Designing a minibinder for a bacterial ACT domain protein

The target is a bacterial ACT domain-containing protein, possibly a single domain of it. Its binding site consists of beta strands and nearby loops.

Target sequence: MFVKQLSVFLENKTGRLNDVLSIISGNGINILSISIADTSEFGVLRMLCEDPAKAHELLKEHGITSKVNDVIVVSIPQAVGSLEKVVRSLEQNDINIQYVYGLSLDDEGASIAMKTDDLEKTLEVLKNENVKLYSQDDM

Starting binder, 69 residues: GAEEERERRIRELSYEIGSPFLDYLENGKTKPDSEKEREETIAKIDDLIAILRDPGTIAVYRAVKKMAQ

Structure prediction before any mutation:
């Protein structure tokens, strides 16, 4: 039960991020969350959006390099220590969390997108935790 | 013309380099899995750098090349 994330290569050119957002929003695709990982040389935009396959094709048509990847989207109770407990469970199961970022869903919890080095095992561990897992159909 | 062909070639090489590079980054890797793939990637990066003019973009692909080695 994975969600499709769009990863976009941001070359060190002025305005590339604005170009990406304009293309996707201009074609009526809703953007749920973005995160930018930036280095001294380049950036990677990570995006959750409506219809990621269409977003990928639109970017390709405009010469913007992107890929669609699997991530886990989970809602965690907004009680103190809830996120720390989840992170601890994953680490105790030898799962490396590569990155996380937040998103807003219409629910009671704190929703995050998560990439790990073993997504299938992460799902198995999270099914035993007090969290809600989302699918692409939920986006 | 020649400038249009150069721009087309830049777009092709950028995609051929960038698409696998994103896969490697998302899986925690910066290198192709095989020596043959690595050699092909480096050759594409060299071809791209040879036709680029912007120093900032050239620096990006030099960094990508270093990570692929």
């Amino acid at each position: 039960m994975f969600v499709k994330q769009l990863s976009v290569f941001l070359e060190n050119k002025t305005g590339r991020l604005n170009d990406v957002l304009s293309i996707i929003s201009g074609n009526g695709i809703n953007i749920l969350s973005i995160s930018i990982a930036d280095t001294s040389e380049f950036g990677v935009l990570r995006m959750l959006c409506e219809d990621p396959a269409k977003a990928h094709e639109l970017l390709k048509e405009h010469g913007i390099t992107s890929k669609v990847n699997d991530v886990i989207v989970v809602s965690i109770p907004q009680a103190v220590g809830s996120l720390e407990k989840v992170v601890r469970s994953l680490e105790q199961n030898d799962i490396n969390i590569q990155y996380v970022y937040g998103l807003s869903l219409d629910d009671e919890g704190a929703s995050i997108a998560m990439k790990t080095d073993d997504l299938e095992k992460t799902l198995e561990v999270l099914k035993n935790e007090n969290v809600k897992l989302y699918s692409q159909d939920d986006m | 013309g020649a400038e249009e062909e150069r721009e087309r070639r830049i777009r092709e090489l950028s995609y051929e380099i960038g698409s696998p590079f994103l896969d490697y980054l998302e899986n925690g890797k910066t290198k192709p899995d095989s020596e043959k793939e690595r050699e092909e990637t480096i050759a594409k990066i060299d071809d791209l750098i040879a036709i680029l003019r912007d120093p900032g973009t050239i620096a990006v692909y030099r960094a990508v090349k270093k990570m692929a080695q």

The binder meets this site with helices 1 and 3. Its Phe21 lies against target Phe9 and Phe42, its Leu22 rests across the strands, and its Glu26 pairs with target Arg46. All structures and outcomes here come from a predictive model rather than from experiments. Each mutant is built from and compared with the baseline, the best design so far.

What happens on changing binder Gly18 to Leu and Ala59 to Arg?

Prediction: The mutant is a better predicted binder and becomes the baseline. In helix 1, Gly18 only grazes target Thr65, whereas leucine rests against both Thr65 and Phe9. Arg59, in helix 3, adds just a faint contact with target Glu41. Covering the aromatic ring is the likelier benefit, though the changes are not tested separately.

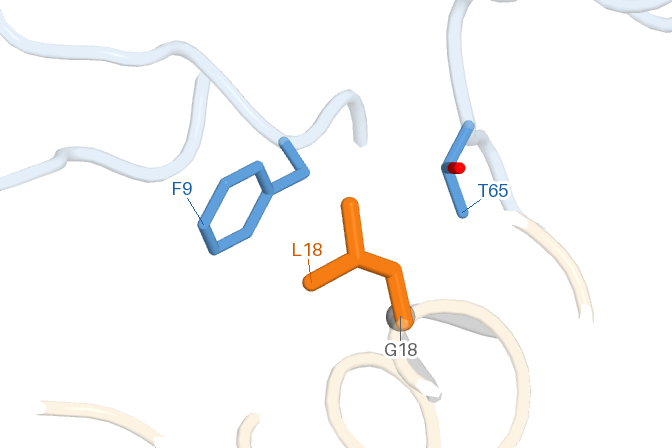
Gly18 to Leu beside target Phe9 and Thr65, with the old side chain gray, the new one orange and target residues blue. These views use one predicted model apiece and draw its polar contacts as dashes; some don't hold up in repeat predictions, and the text doesn't count them.

What about binder Tyr15 to Glu, Leu25 to Trp and Glu26 to Asp, all in helix 1?

Prediction: The calculation favors the set, and all three carry forward. Position 15 trades contact with target Lys60 for a hydrogen bond to Thr65. Tryptophan covers target Thr39, Phe42 and Val44, where leucine only skims the latter two. Asp26 keeps the links to target Arg46 and Tyr99, hydrogen-bonds to Gln5 instead of Ser7, and adds a salt bridge to Lys115. Both fuller packing and charge pairing may contribute.

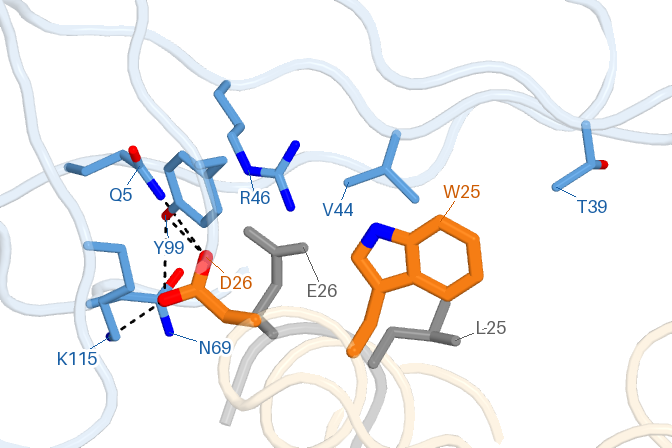
Glu26 to Asp and Leu25 to Trp, with target Gln5, Thr39, Val44, Arg46, Tyr99 and Lys115.

How does the binder fare with Asp23 to Glu and Val60 to Tyr?

Prediction: It suffers a large predicted loss. In the baseline, Asp23 touches target Lys67, and Val60 of helix 3 nestles among target Phe9, Glu11 and Phe42. Tyrosine may be too bulky there, but the mutant cannot be placed reliably, so its contacts are unknown.

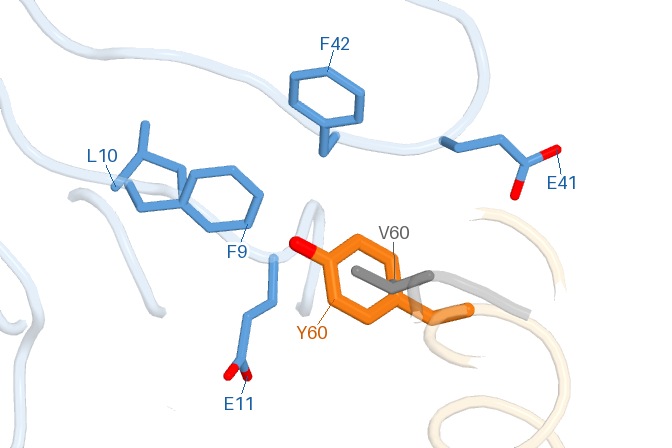
Val60 to Tyr near target Phe9, Glu11, Glu41 and Phe42.

What follows from binder Pro20 to Ala, Thr57 to Leu and Lys66 to Ala?

Prediction: This is a poorer predicted binder. None of these helical positions holds a lasting contact with the target, before or after. Elsewhere, binder Leu22 loses target Phe9 and Val44, while binder Arg11 reaches target Lys60. Helix 1 may shift, but the contacts do not reveal why.

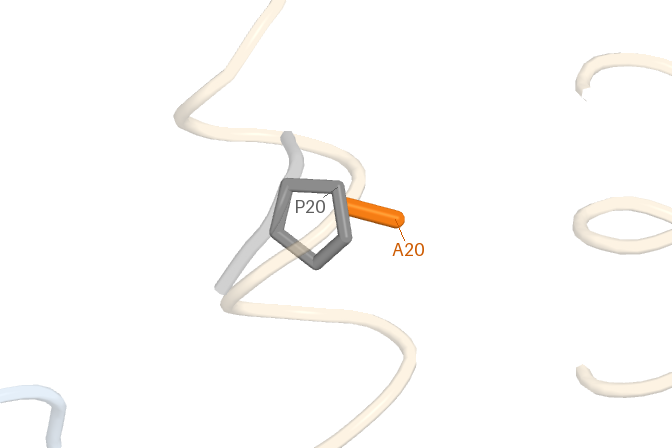
Pro20 to Ala, with the old binder laid onto the new pose and no target residue near enough to draw.

What is the effect of binder Leu18 to Arg with Val64 to Ala?

Prediction: The calculation strongly disfavors the pair. Arg18 still meets target Phe9 and Thr65 and adds a salt bridge to Glu11. In helix 3, Ala64 keeps target Phe42 but loses Phe9. The new charge pair apparently cannot offset a thinner hydrophobic cover over Phe9.

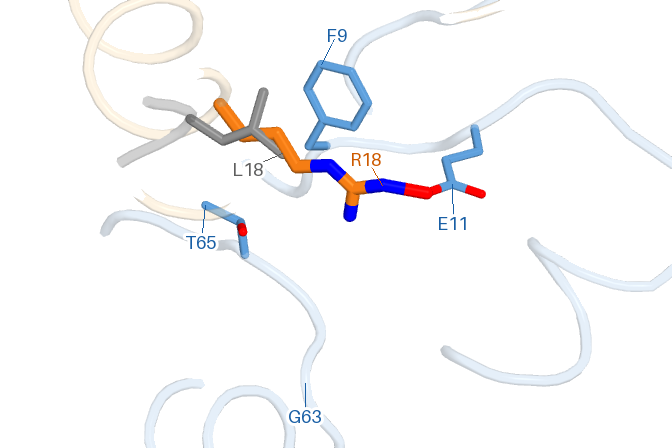
Leu18 to Arg among target Phe9, Glu11, Gly63 and Thr65.

How do binder Glu15 to Thr and Leu18 to His compare with the baseline?

Prediction: They give a much poorer predicted binder. Thr15 lacks glutamate's hydrogen bond to target Thr65. His18 retains target Phe9 and Thr65, though its polar ring may suit them less well than leucine does. Farther along, binder Asp26 loses its links to target Gln5 and Arg46.

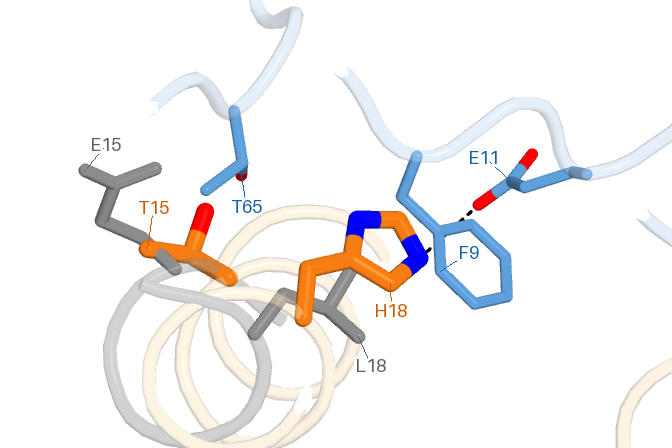
Leu18 to His and Glu15 to Thr, with target Phe9, Glu11 and Thr65.

What comes of binder Ser14 to Arg and Asn27 to Gln?

Prediction: The result is a predicted gain, and both join the baseline. Ser14 only brushes target Thr65, while the long, positive arginine forms a salt bridge with target Glu11, a plausible source of the gain. Position 27 keeps its backbone hydrogen bond with target Gln98. Binder Ser19 and Tyr61 also gain hydrogen bonds to target Lys67 and Glu11, respectively, although binder Asp26 loses its salt bridge to target Arg46.

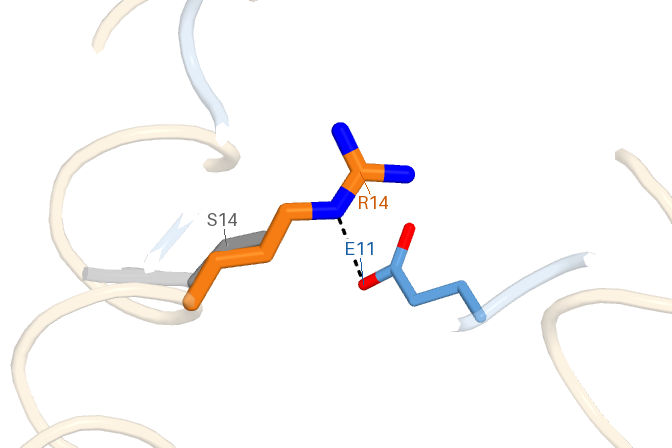
Ser14 to Arg beside target Glu11.

What if the binder changes Asp26 to Asn and Arg59 to Lys?

Prediction: A predicted loss follows. Neutral Asn26 hydrogen-bonds to target Ser7 and Asn69 but gives up the bonds to Gln5 and Tyr99 and the salt bridge to Lys115. Either residue at 59 hardly reaches target Glu41, so the missing negative charge is the likelier cause.

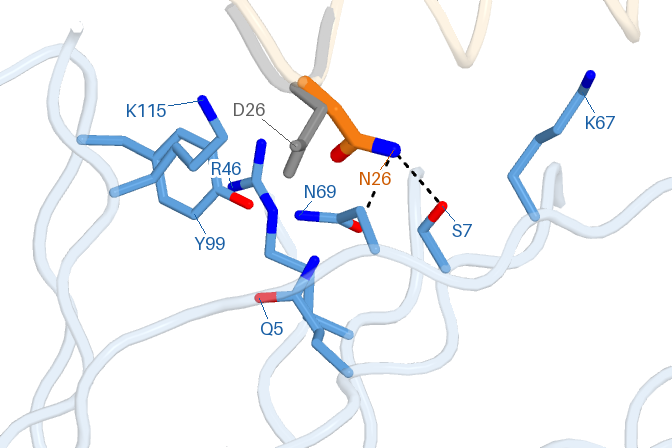
Asp26 to Asn among target Gln5, Ser7, Asn69, Tyr99 and Lys115.

How does the binder respond to Ser19 to Ala and Leu22 to Glu?

Prediction: The predicted loss is large, and no dependable bound arrangement emerges. Baseline Leu22 sits against target Ser7, Phe9, Val44 and the stretch from Thr65 to Lys67, where burying a charge is probably costly. Alanine also lacks the hydroxyl that lets Ser19 bond to target Lys67.

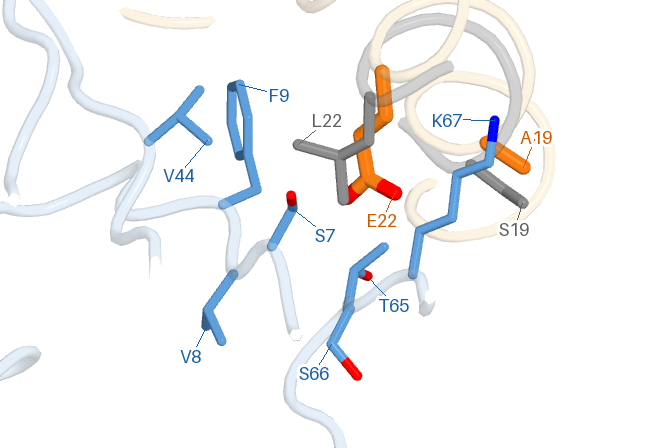
Leu22 to Glu and Ser19 to Ala, with target Ser7, Phe9, Val44 and Lys67.

What about binder Glu15 to Ile together with Leu18 to Met?

Prediction: This mutant is heavily disfavored by the calculation. Ile15 cannot make glutamate's hydrogen bond to target Thr65. Met18 keeps leucine's partners, target Phe9 and Thr65, but binder Phe21 loses that same Phe9. Hydrophobic character alone seems insufficient along this part of helix 1.

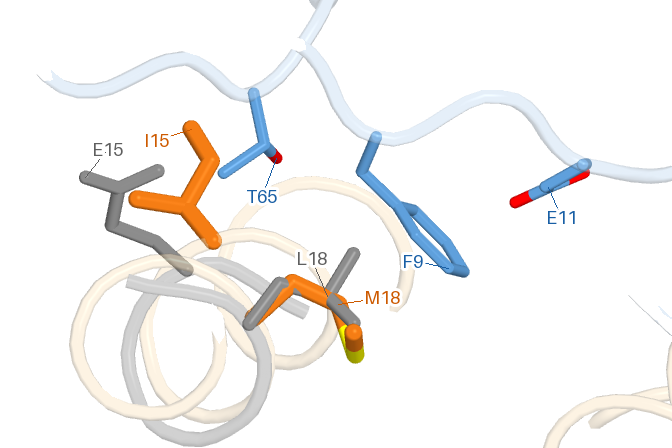
Leu18 to Met and Glu15 to Ile near target Phe9, Glu11 and Thr65.

What do binder Leu22 to Met and Gln27 to Met do?

Prediction: They make a poorer predicted binder. Met22 picks up target Val8 but loses Thr65 and Ser66, while the backbone hydrogen bond between position 27 and target Gln98 survives. Branched leucine may fit across the strands more closely than unbranched methionine.

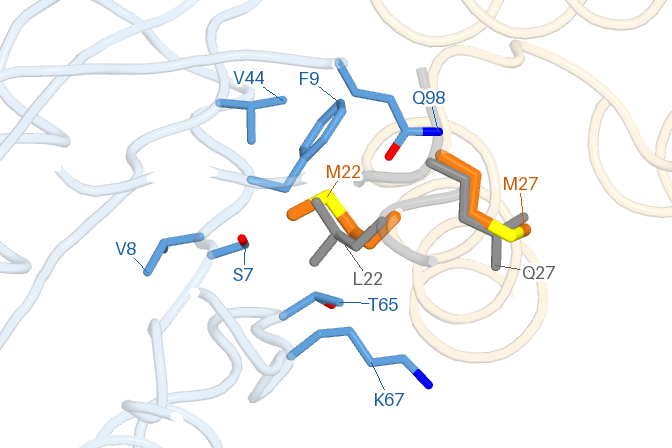
Leu22 to Met and Gln27 to Met, with target Val8, Phe9, Thr65 and Gln98.

Where do binder Ser19 to Ala and Asp26 to Leu lead?

Prediction: They lead to a large predicted loss. Leu26 still touches target Asn69 but cannot replace aspartate's polar links to Gln5, Tyr99 and Lys115. Ala19 forfeits the hydrogen bond to target Lys67. This polar side of the site appears to need polar partners.

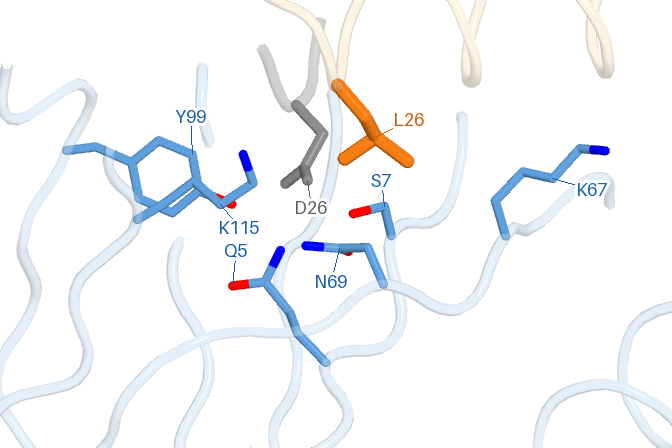
Asp26 to Leu among target Gln5, Asn69, Tyr99 and Lys115.

What happens with binder Leu18 to Ile and Arg59 to Lys?

Prediction: Predicted binding is essentially unchanged, and the baseline stays. Isoleucine meets target Phe9 and Thr65 as leucine does, suggesting that either branched side chain can serve. Lys59 makes fuller contact with target Glu41 than arginine, with no evident net benefit.

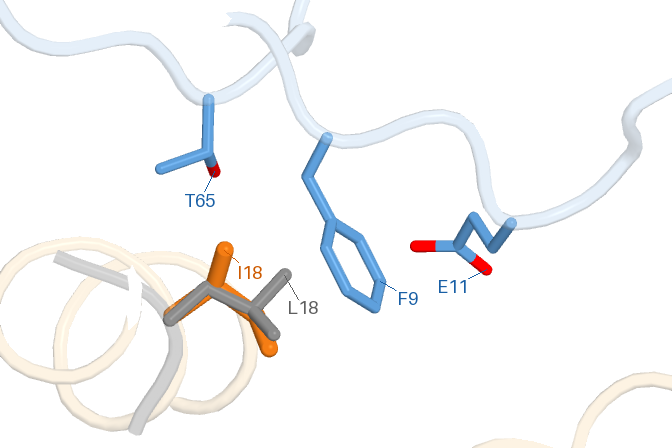
Leu18 to Ile beside target Phe9, Glu11 and Thr65.

How does the binder do with Leu18 to Gly and Gly28 to Ala?

Prediction: The calculation disfavors it. Without a side chain, position 18 loses target Phe9 and scarcely reaches Thr65. Ala28, in a loop, sits more firmly against target Gln98 than glycine, but apparently does not compensate. This supports the earlier reading that Leu18 supplies useful packing.

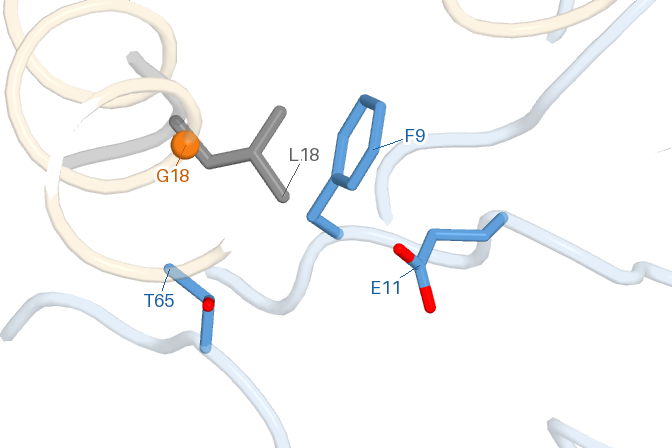
Leu18 to Gly beside target Phe9, Glu11 and Thr65.

What results from binder Phe21 to Met and Leu22 to Tyr?

Prediction: The mutant is a far poorer predicted binder. Met21 loses phenylalanine's hold on target Phe9 and Phe42. Tyr22 adds hydrogen bonds to the target backbone at Phe9 and Thr65 but leaves Val44. The lost hydrophobic packing probably outweighs those bonds.

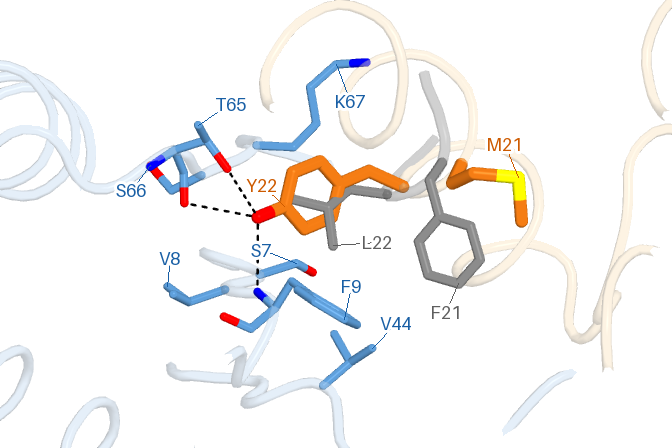
Leu22 to Tyr and Phe21 to Met, with target Ser7, Phe9, Val44 and Thr65.

What about binder Val60 to Ile and Tyr61 to Leu, neighbors in helix 3?

Prediction: Together they bring a large predicted loss. Ile60 keeps valine's partners, target Phe9, Glu11 and Phe42, whereas Leu61 loses both tyrosine's packing and its hydrogen bond with target Glu11. That points toward position 61, although the extra bulk at 60 could also matter.

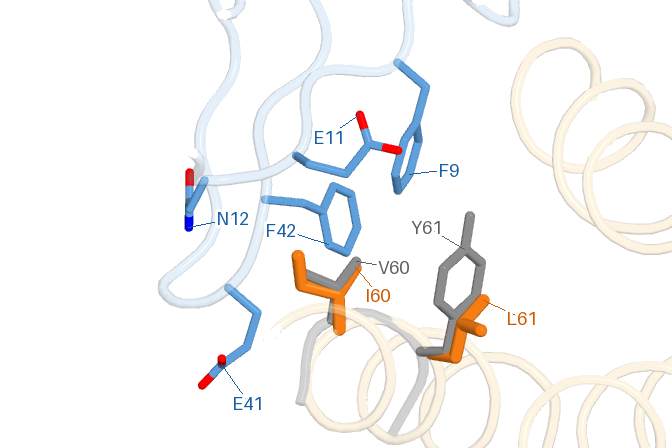
Val60 to Ile and Tyr61 to Leu near target Phe9, Glu11 and Phe42.

How do binder Arg14 to Ser, Trp25 to Gln and Asp26 to Glu fare?

Prediction: The combination is disfavored by the calculation. Ser14 drops the salt bridge to target Glu11, and Gln25 gives up tryptophan's broad contact with target Ala37, Phe42 and Val44. Glu26 keeps the hydrogen bonds to target Gln5 and Tyr99 and pairs with Arg46 instead of Lys115, so the other two changes seem more responsible.

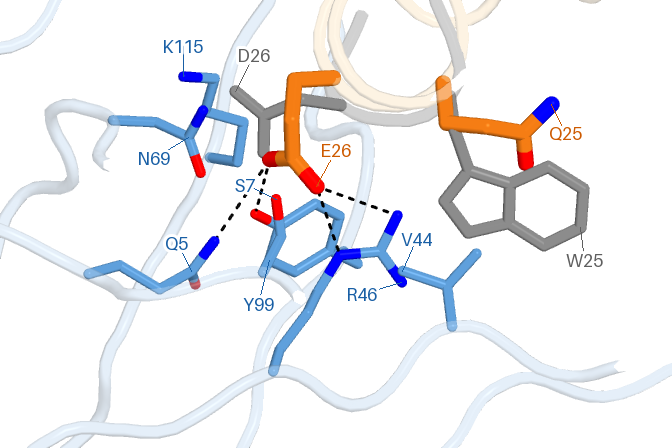
Asp26 to Glu and Trp25 to Gln, with target Gln5, Val44, Arg46, Tyr99 and Lys115.

What is the effect of binder Arg14 to Ala, Leu18 to Tyr and Tyr61 to Arg?

Prediction: This is a much poorer predicted binder, with no trustworthy placement on the target. The changes replace both side chains that bond to target Glu11 and put a bulky ring where leucine meets target Phe9 and Thr65. Any of them could be responsible.

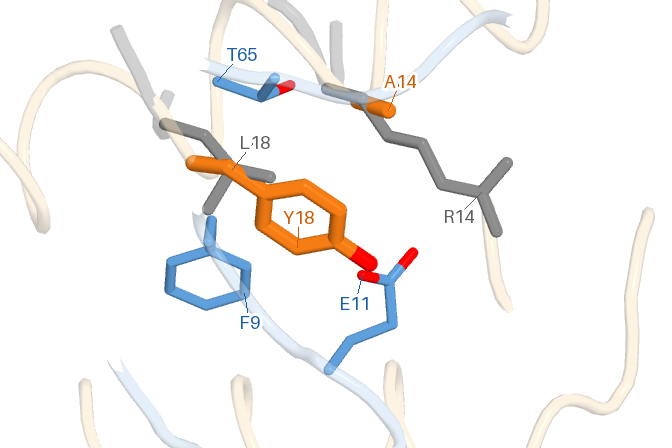
Leu18 to Tyr and Arg14 to Ala, with target Phe9, Glu11 and Thr65.

The best design overall carries Ser14 to Arg, Tyr15 to Glu, Gly18 to Leu, Leu25 to Trp, Glu26 to Asp, Asn27 to Gln and Ala59 to Arg. It is a far better predicted binder than the start, and its interface is modelled with confidence.

Final sequence: GAEEERERRIRELREEILSPFLDYWDQGKTKPDSEKEREETIAKIDDLIAILRDPGTIRVYRAVKKMAQ

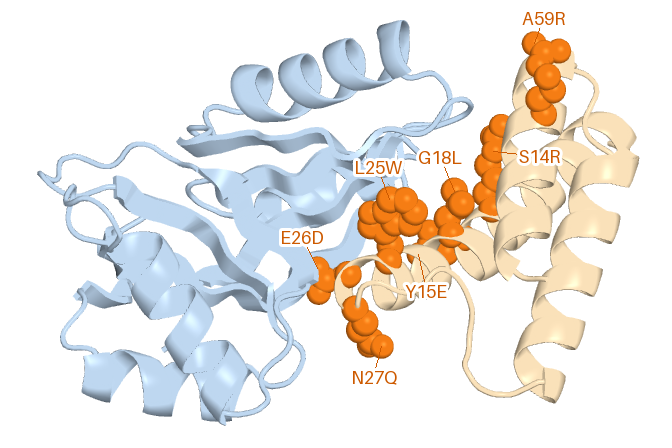
The whole final complex, with the target pale blue, the binder pale orange and side chains that differ from the start as orange spheres.

What does this target want from a binder?

The predictions favor a close hydrophobic cover over target Phe9, Phe42 and Val44. On the binder, that means leucine or isoleucine at 18, phenylalanine at 21, leucine at 22 and tryptophan at 25, backed by compact valines at 60 and 64. Around this core they favor matched polar groups: binder Arg14 and Tyr61 for target Glu11, binder Glu15 for target Thr65, binder Ser19 and Asp23 for target Lys67, and an acidic residue at 26 for target Gln5, Tyr99 and Lys115.

Because every mutant combines changes, advice on single positions is inferred. Within that limit, the predictions favor avoiding charges, large rings and methionine at binder positions 18 and 22, extra bulk at 60, neutral residues at 26, and the removal of aromatic side chains at 21, 25 and 61.